# Mutating a nanobody against a plant autophagy-related protein

The target was an autophagy-related protein from Magnoliopsida.

Target sequence: MGKINSFKQEFSLDERRKESQSIIVKYPDRIPVIIEKYSRTDLPELDKKKYLVPRDMSVGQFIHILSSRLRLTPGKALFIFVKNTLPQTASLMTSIYQTYKEEDGFLYMCYSSEKTFG

Starting nanobody, numbered sequentially along its chain: QLQLVESGGGLVQAGGSLRLSCTASGSIDDGGWFRQGPGKEREFVAYIGRKDDTPYYADSVKGRFTISRDNAKNTLYLQMNSLKSEDTAVYYCAAMLPRRYDISTWGKGTRVTVSS

This is the structural model for those sequences.
Amino acid sequence: MGKINSFKQEFSLDERRKESQSIIVKYPDRIPVIIEKYSRTDLPELDKKKYLVPRDMSVGQFIHILSSRLRLTPGKALFIFVKNTLPQTASLMTSIYQTYKEEDGFLYMCYSSEKTFG
Amino acid sequence: QLQLVESGGGLVQAGGSLRLSCTASGSIDDGGWFRQGPGKEREFVAYIGRKDDTPYYADSVKGRFTISRDNAKNTLYLQMNSLKSEDTAVYYCAAMLPRRYDISTWGKGTRVTVSS
Repeated sequence: MGKINSFKQEFSLDERRKESQSIIVKYPDRIPVIIEKYSRTDLPELDKKKYLVPRDMSVGQFIHILSSRLRLTPGKALFIFVKNTLPQTASLMTSIYQTYKEEDGFLYMCYSSEKTFG
Repeated sequence: QLQLVESGGGLVQAGGSLRLSCTASGSIDDGGWFRQGPGKEREFVAYIGRKDDTPYYADSVKGRFTISRDNAKNTLYLQMNSLKSEDTAVYYCAAMLPRRYDISTWGKGTRVTVSS
């Protein structure tokens, strides 16, 4: 089980709900995503974990942007998980959000160099 | 407005060149280009980081395309040389605009048609 919830440890449910509601009003075409590193991966830390992504961005497109931000060499594997599930890269972020958003209105994902939670 | 505006698309003969531009309404942290050909999924083309990062390219365009940036103009460029019919697509710019949250933003696209 990865340690993907440090944002939740820092802020109360009520604070997170208010934040996500504010974001949705201000940026209605965006999805609020919290991205954290899987604790056992050898990948670098992202310097920022809070993202707003377009609804029509695919998981694969987001992976490409994150891979480039992480400065990974071409061919270095990057996998993005939600609730211990590896979503298909062709899936749209809006579909992932509707399925997996949490009560606080955020989508939580983690990244790893491997397909499995160890 | 959190928008990216692409320009520079058009019709070009195979073997020719085009330069695409992508201008943001504010500072660009990092960004790149994607494309969608007829009947295909969007695919990655090229990406450039915010500092000393080496640009990153899809295998299909390595050696032919060059991504660059002009930070004073909040603009990304894609120089496309030795164009092939397979490069025909709508080209989209994507960038991260720094705020309290990193805002991923897409352009509306610019069409490139490569004729034989």

All structures and binding effects described here were computed, not measured.

## Step 1: I103M

The mutation I103M, in the binder's CDR3 loop, underperformed the starting design in silico by a wide margin. I103 had rested against the target's Y27, R30 and L52. With the longer, more flexible methionine, the nanobody could not be placed reliably on the target, so no contacts could explain the loss. The start remained the running best.

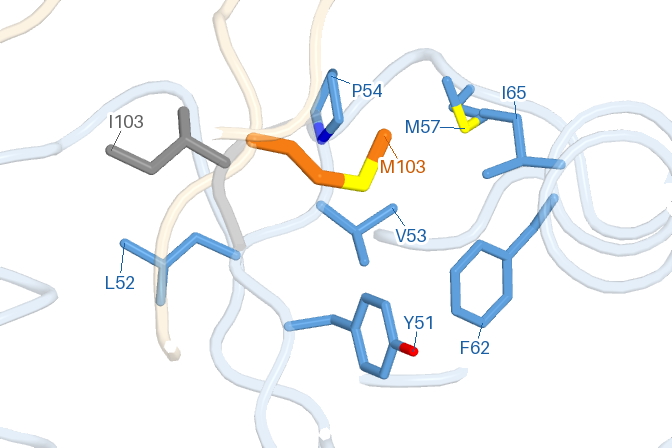
I103M near target residues L52, P54, M57 and F62, with the old side chain in gray, the new one in orange and the target's residues in blue. Only one of the repeated predictions is pictured each time, with dashes for its possible hydrogen bonds; some don't hold up in repeat predictions, and the text doesn't count them.

## Step 2: I103T

At the same position, I103T came out ahead in the prediction and became the running best. Threonine kept only the contact with target L52. Elsewhere, binder D30 added packing against target R69, and the salt bridge to target R71 passed from binder D53 to D52. Threonine is branched like isoleucine but smaller and more polar, which may have suited a site bordered by the target's charged R30.

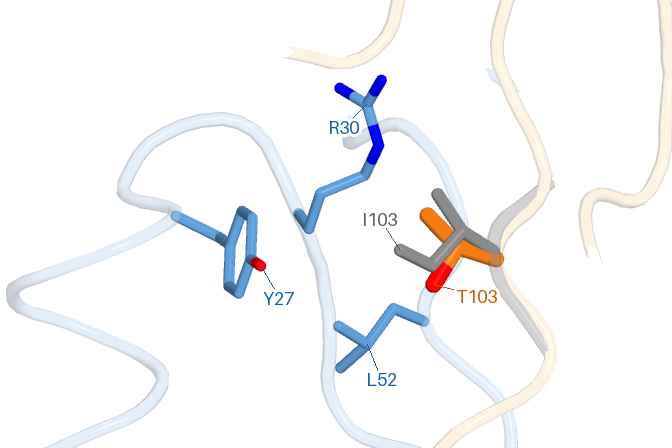
I103T beside target residues Y27, R30 and L52.

## Step 3: T103W

T103W was computed to be strongly unfavorable, and threonine stayed. Where T103 had sat against target L52, tryptophan left the complex without a trustworthy arrangement. Together with the methionine result, this suggested that the position tolerated long or bulky hydrophobic side chains poorly.

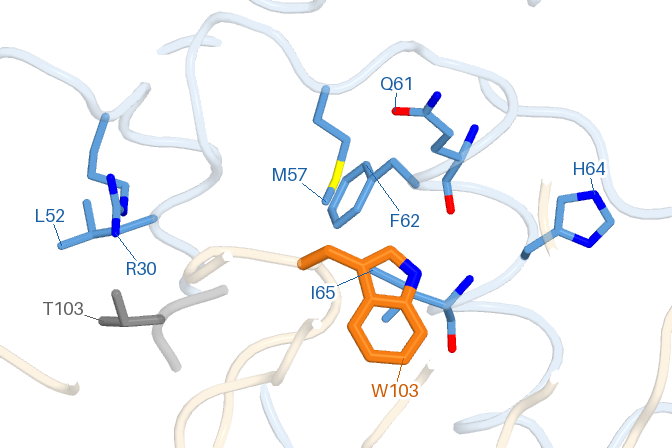
T103W laid onto the earlier design's pose, with target residues including R30, L52, M57 and F62.

## Step 4: M96L

M96L, early in CDR3, came out behind the running best in the prediction. Methionine had touched target Y51, while leucine touched Y51, I65 and R69. The contacts did not explain the loss, a reminder that touching more of the target need not improve a design.

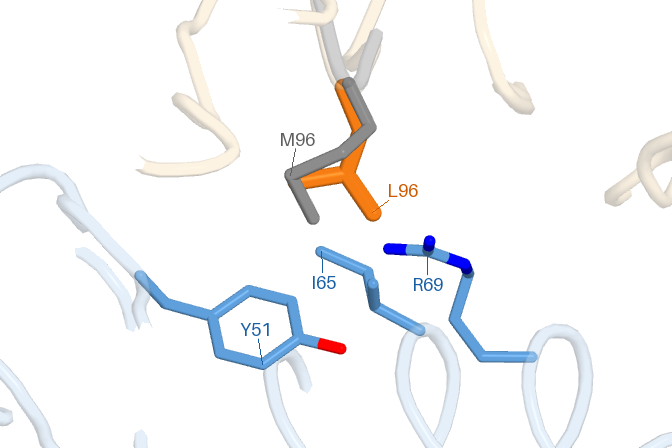
M96L with target residues Y51, I65 and R69.

## Step 5: R100Y

Further along CDR3, R100Y underperformed in silico. Arginine had formed a salt bridge with E19, on a target helix. Tyrosine instead made a hydrogen bond to target K50, and binder Y56 gained one to the backbone of target L72. These neutral interactions apparently did not make up for the lost charge pair.

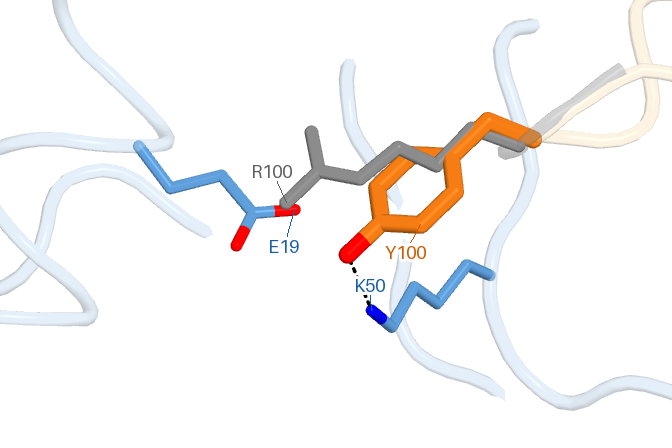
R100Y with target residues E19 and K50.

## Step 6: Y47Q

Y47Q, at the edge of the binder's CDR2, was computed to be unfavorable. Tyrosine had lain against I65 and S68 on a target helix. Glutamine kept S68 and hydrogen-bonded to S67 but lost I65, and the salt bridge between binder D52 and target R71 also disappeared. A few new contacts formed elsewhere, yet a flat ring seemed to cover this helix better than a flexible amide.

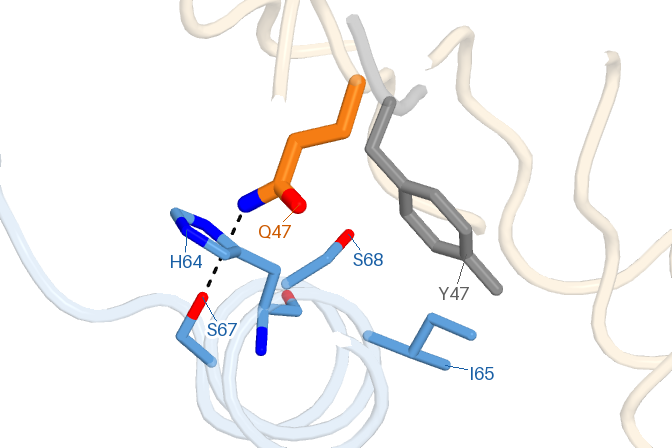
Y47Q beside target residues H64, I65, S67 and S68.

## Step 7: Y101M

In the prediction, the CDR3 mutation Y101M came out behind. Tyrosine had nestled among the target's E19, I23, K50, Y51, L52 and F106, with a hydrogen bond to E19. Methionine reached only I23, K50 and L52, and neighboring binder R100 lost its salt bridge to E19. Those losses may have mattered in this design, as may methionine's flexibility.

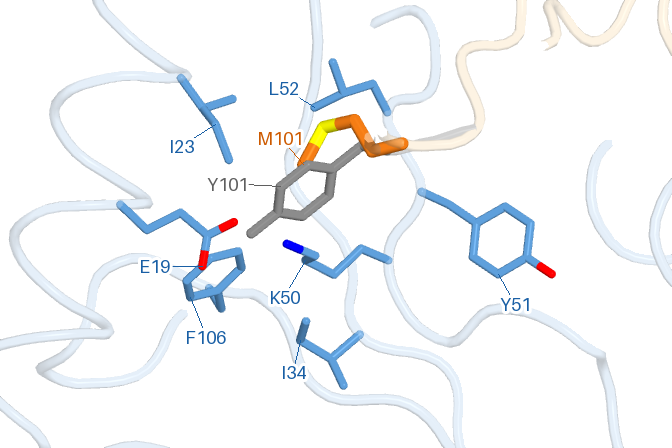
Y101M among target residues E19, I23, K50, Y51, L52 and F106.

## Step 8: D30E

D30E, in CDR1, underperformed severely in silico. Aspartate had both packed against target R69 and formed a salt bridge with it. Glutamate carries the same charge on a chain one carbon longer, yet it gave no dependable model of the complex. The pairing may have required the shorter reach, although there were no reliable contacts to confirm this.

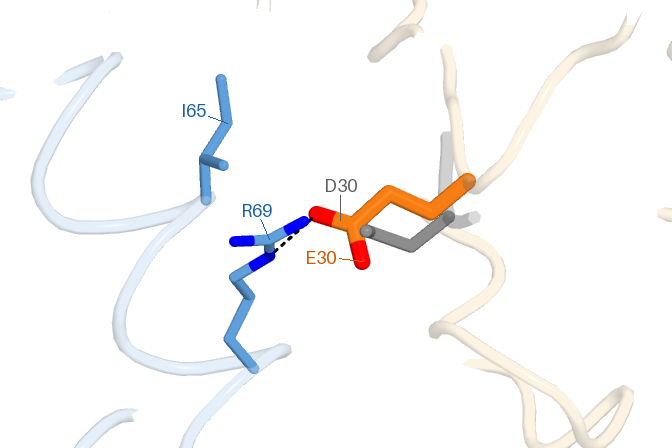
D30E with target residues I65 and R69.

## Step 9: G49L

G49L, in CDR2, came out far ahead in the prediction and joined I103T in the running best. Glycine, which lacks a side chain, had made no consistent contact with the target. Leucine reached the target's helical S68 and the nearby loop residue R71. It probably filled unused space, since the hydrocarbon stem of an arginine offers a good surface for a nonpolar partner.

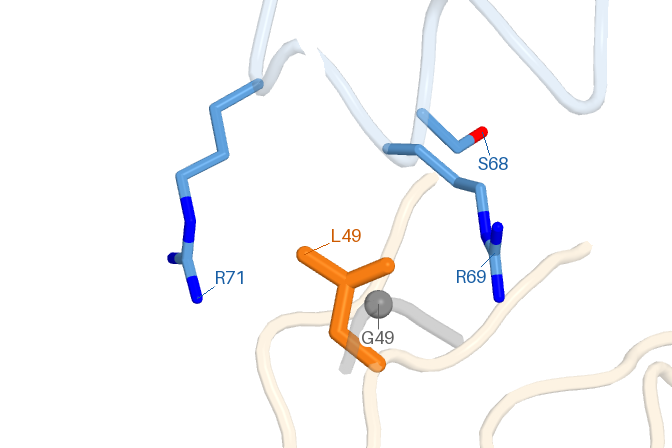
G49L beside target residues S68, R69 and R71.

## Step 10: S104I

Late in CDR3, S104I was computed to be favorable and was carried forward. Serine had made backbone hydrogen bonds with the target's R30 and L52. Isoleucine preserved both and added packing against target P54, M57, F62 and I65, although binder L49 lost touch with target S68. Covering this hydrophobic patch while keeping the backbone pairing was the likely source of the gain.

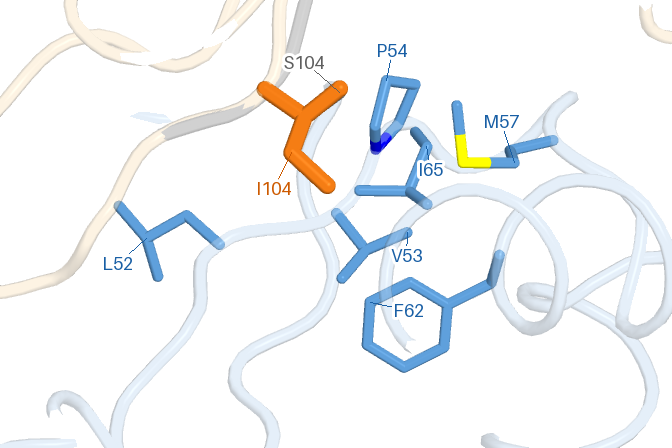
S104I among target residues L52, P54, M57, F62 and I65.

## Step 11: Y56Q

Y56Q, just beyond CDR2, came out about level with the running best in the prediction and was not kept. Tyrosine had contacted target S68 and R71, whereas glutamine contacted only S68. Binder T54 also lost its hydrogen bond to R71, while binder L2 picked up target Y27. Either these R71 contacts contributed little or the changes offset one another.

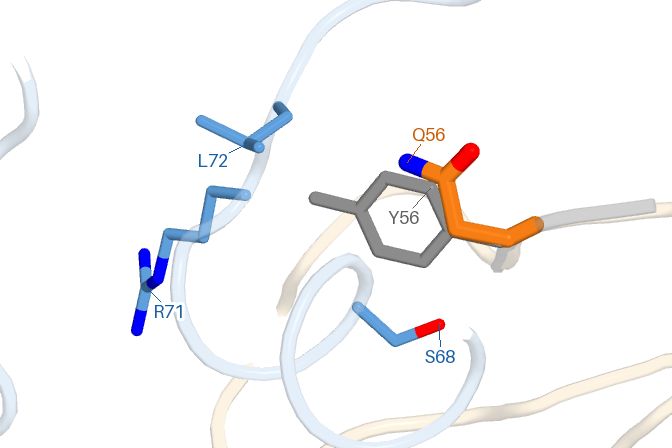
Y56Q with target residues S68, R71 and L72.

## Step 12: Y47F

Y47F was computed to be roughly neutral, so tyrosine stayed. Phenylalanine covered target I65 and S68 just as tyrosine had. Elsewhere, binder L49 gained target R69 and binder M96 gained target I65, while binder R100 drew near the like-charged target K50. The hydroxyl at position 47 appeared dispensable as long as the ring remained.

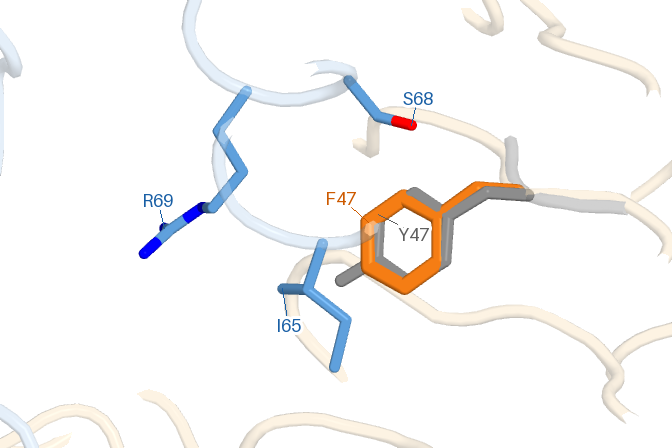
Y47F beside target residues I65, S68 and R69.

## Step 13: Y101P

Y101P roughly matched the running best in silico and was not adopted. Like methionine earlier, proline touched only target I23, K50 and L52, and the salt bridge from binder R100 to target E19 was lost. Binder D102 also gave up its backbone hydrogen bond with target K50 and its packing against Y51, while binder T103 gained target R30.

The contacts did not explain why proline was tolerated when methionine was not. Its rigidity may have steadied the loop, or the running best, now carrying L49 and I104, may have depended less on this site.

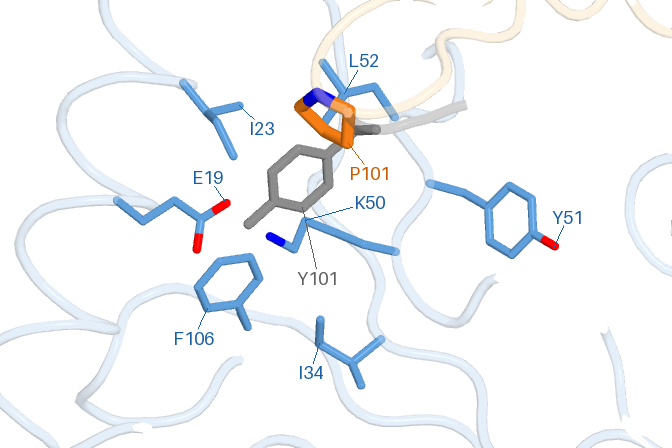
Y101P among target residues E19, I23, K50, Y51, L52 and F106.

## Step 14: D29E

The CDR1 mutation D29E made little difference in the prediction, leaving the running best unchanged. Aspartate had formed a salt bridge with target R69, which glutamate only grazed, and binder L2 gained a contact with target Y27. Position 29 thus seemed more forgiving than position 30, though the two were tested in different backgrounds.

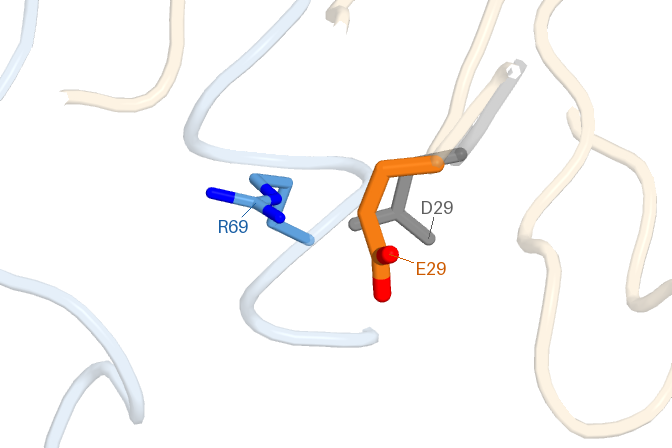
D29E with target residue R69.

## Step 15: T103Q

T103Q performed on a par with the running best in silico, and threonine was retained. Glutamine kept target L52 and restored the Y27 and R30 contacts once made by isoleucine. Because glutamine is about as long as methionine, size alone could not account for the results here. Polarity may have mattered more, although the intervening mutations could also have made the position more tolerant.

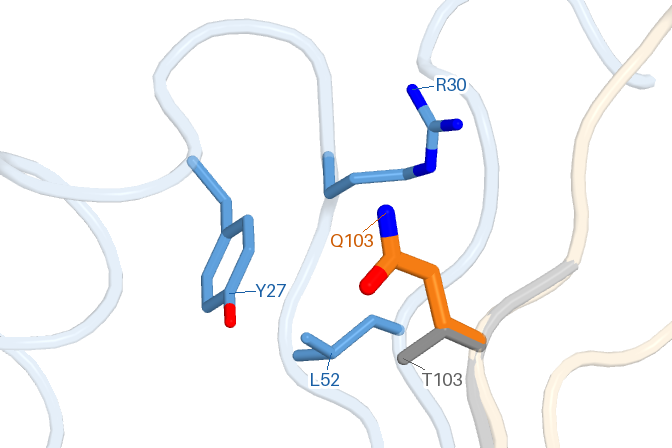
T103Q beside target residues Y27, R30 and L52.

## Step 16: Y47H

With Y47H, the computed outcome was essentially unchanged, and the mutation was set aside. Histidine lay against target I65 and S68, as tyrosine and phenylalanine had. All three rings held I65 and fared alike, whereas glutamine had lost it and fallen behind, which supported a preference for a flat aromatic side chain.

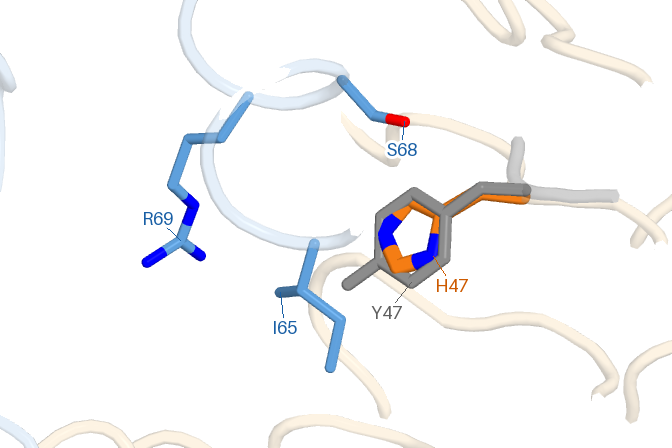
Y47H with target residues I65, S68 and R69.

## Step 17: R99F

R99F, in CDR3, came out about even in the prediction and was not carried forward. Arginine had hydrogen-bonded to Y27 in a target loop, while phenylalanine made only glancing contact with it. That hydrogen bond evidently added little, and the new ring found no substantial packing in its place.

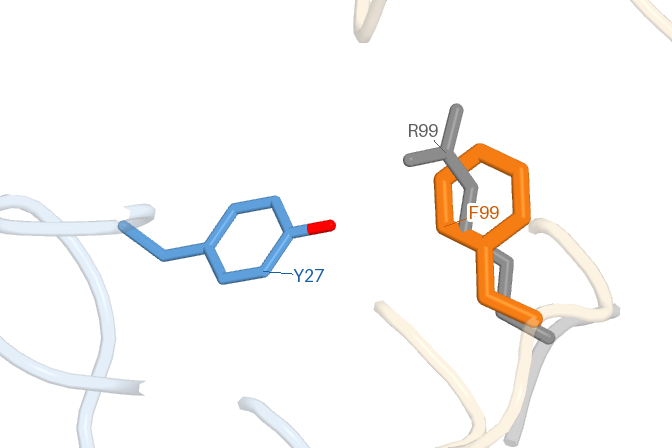
R99F beside target residue Y27.

## Step 18: R99L

R99L was computed to be about neutral, and arginine stayed. The hydrogen bond to target Y27 gave way to a backbone hydrogen bond with target K48. Since charged, aromatic and aliphatic residues performed similarly, the side chain at position 99 probably carried little of the interface.

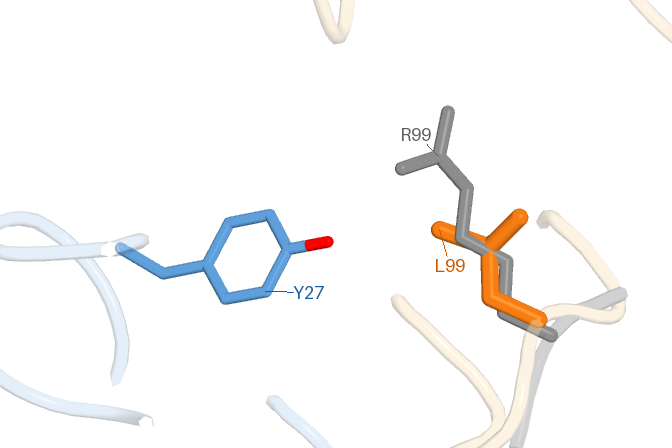
R99L with target residue Y27.

## The resulting design: G49L/I103T/S104I

The best design overall carried G49L/I103T/S104I. It far outperformed the start in silico, and its interface was predicted with confidence.

Final sequence: QLQLVESGGGLVQAGGSLRLSCTASGSIDDGGWFRQGPGKEREFVAYILRKDDTPYYADSVKGRFTISRDNAKNTLYLQMNSLKSEDTAVYYCAAMLPRRYDTITWGKGTRVTVSS

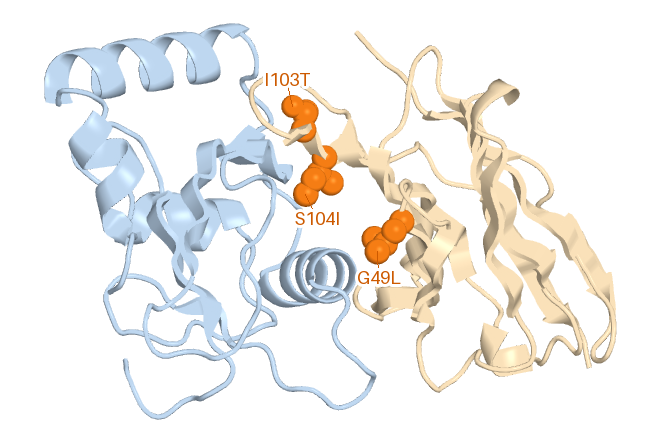
The whole final complex, with the target in pale blue, the binder in pale orange and the side chains that differ from the start as orange spheres.

## What the predictions favored against this target

The modelled interface centered on CDR3 running along a target strand, with binder D102 and I104 pairing backbone to backbone with the stretch from K50 to L52. Binder D102 also formed salt bridges with target K48 and R69, and binder W106 lay against target P54, M57 and Q61, but neither was varied.

The predictions favored hydrophobic side chains at two binder positions: leucine at 49, against target R71, and isoleucine at 104, on the target's P54, M57, F62 and I65. They also favored an aromatic ring at 47, methionine over leucine at 96, and a polar residue such as threonine or glutamine at 103. The charge pairs that appeared to matter were binder D30 with target R69 and, less certainly, binder R100 with target E19. Tyrosine at 101 made the broadest contact around target I23 and F106, although proline did about as well in a later background. Binder positions 29, 56 and 99 tolerated the changes tried.

The mutations to avoid, according to the predictions, were above all methionine or tryptophan at 103 and glutamate at 30, followed by glutamine at 47, leucine at 96, tyrosine at 100 and methionine at 101.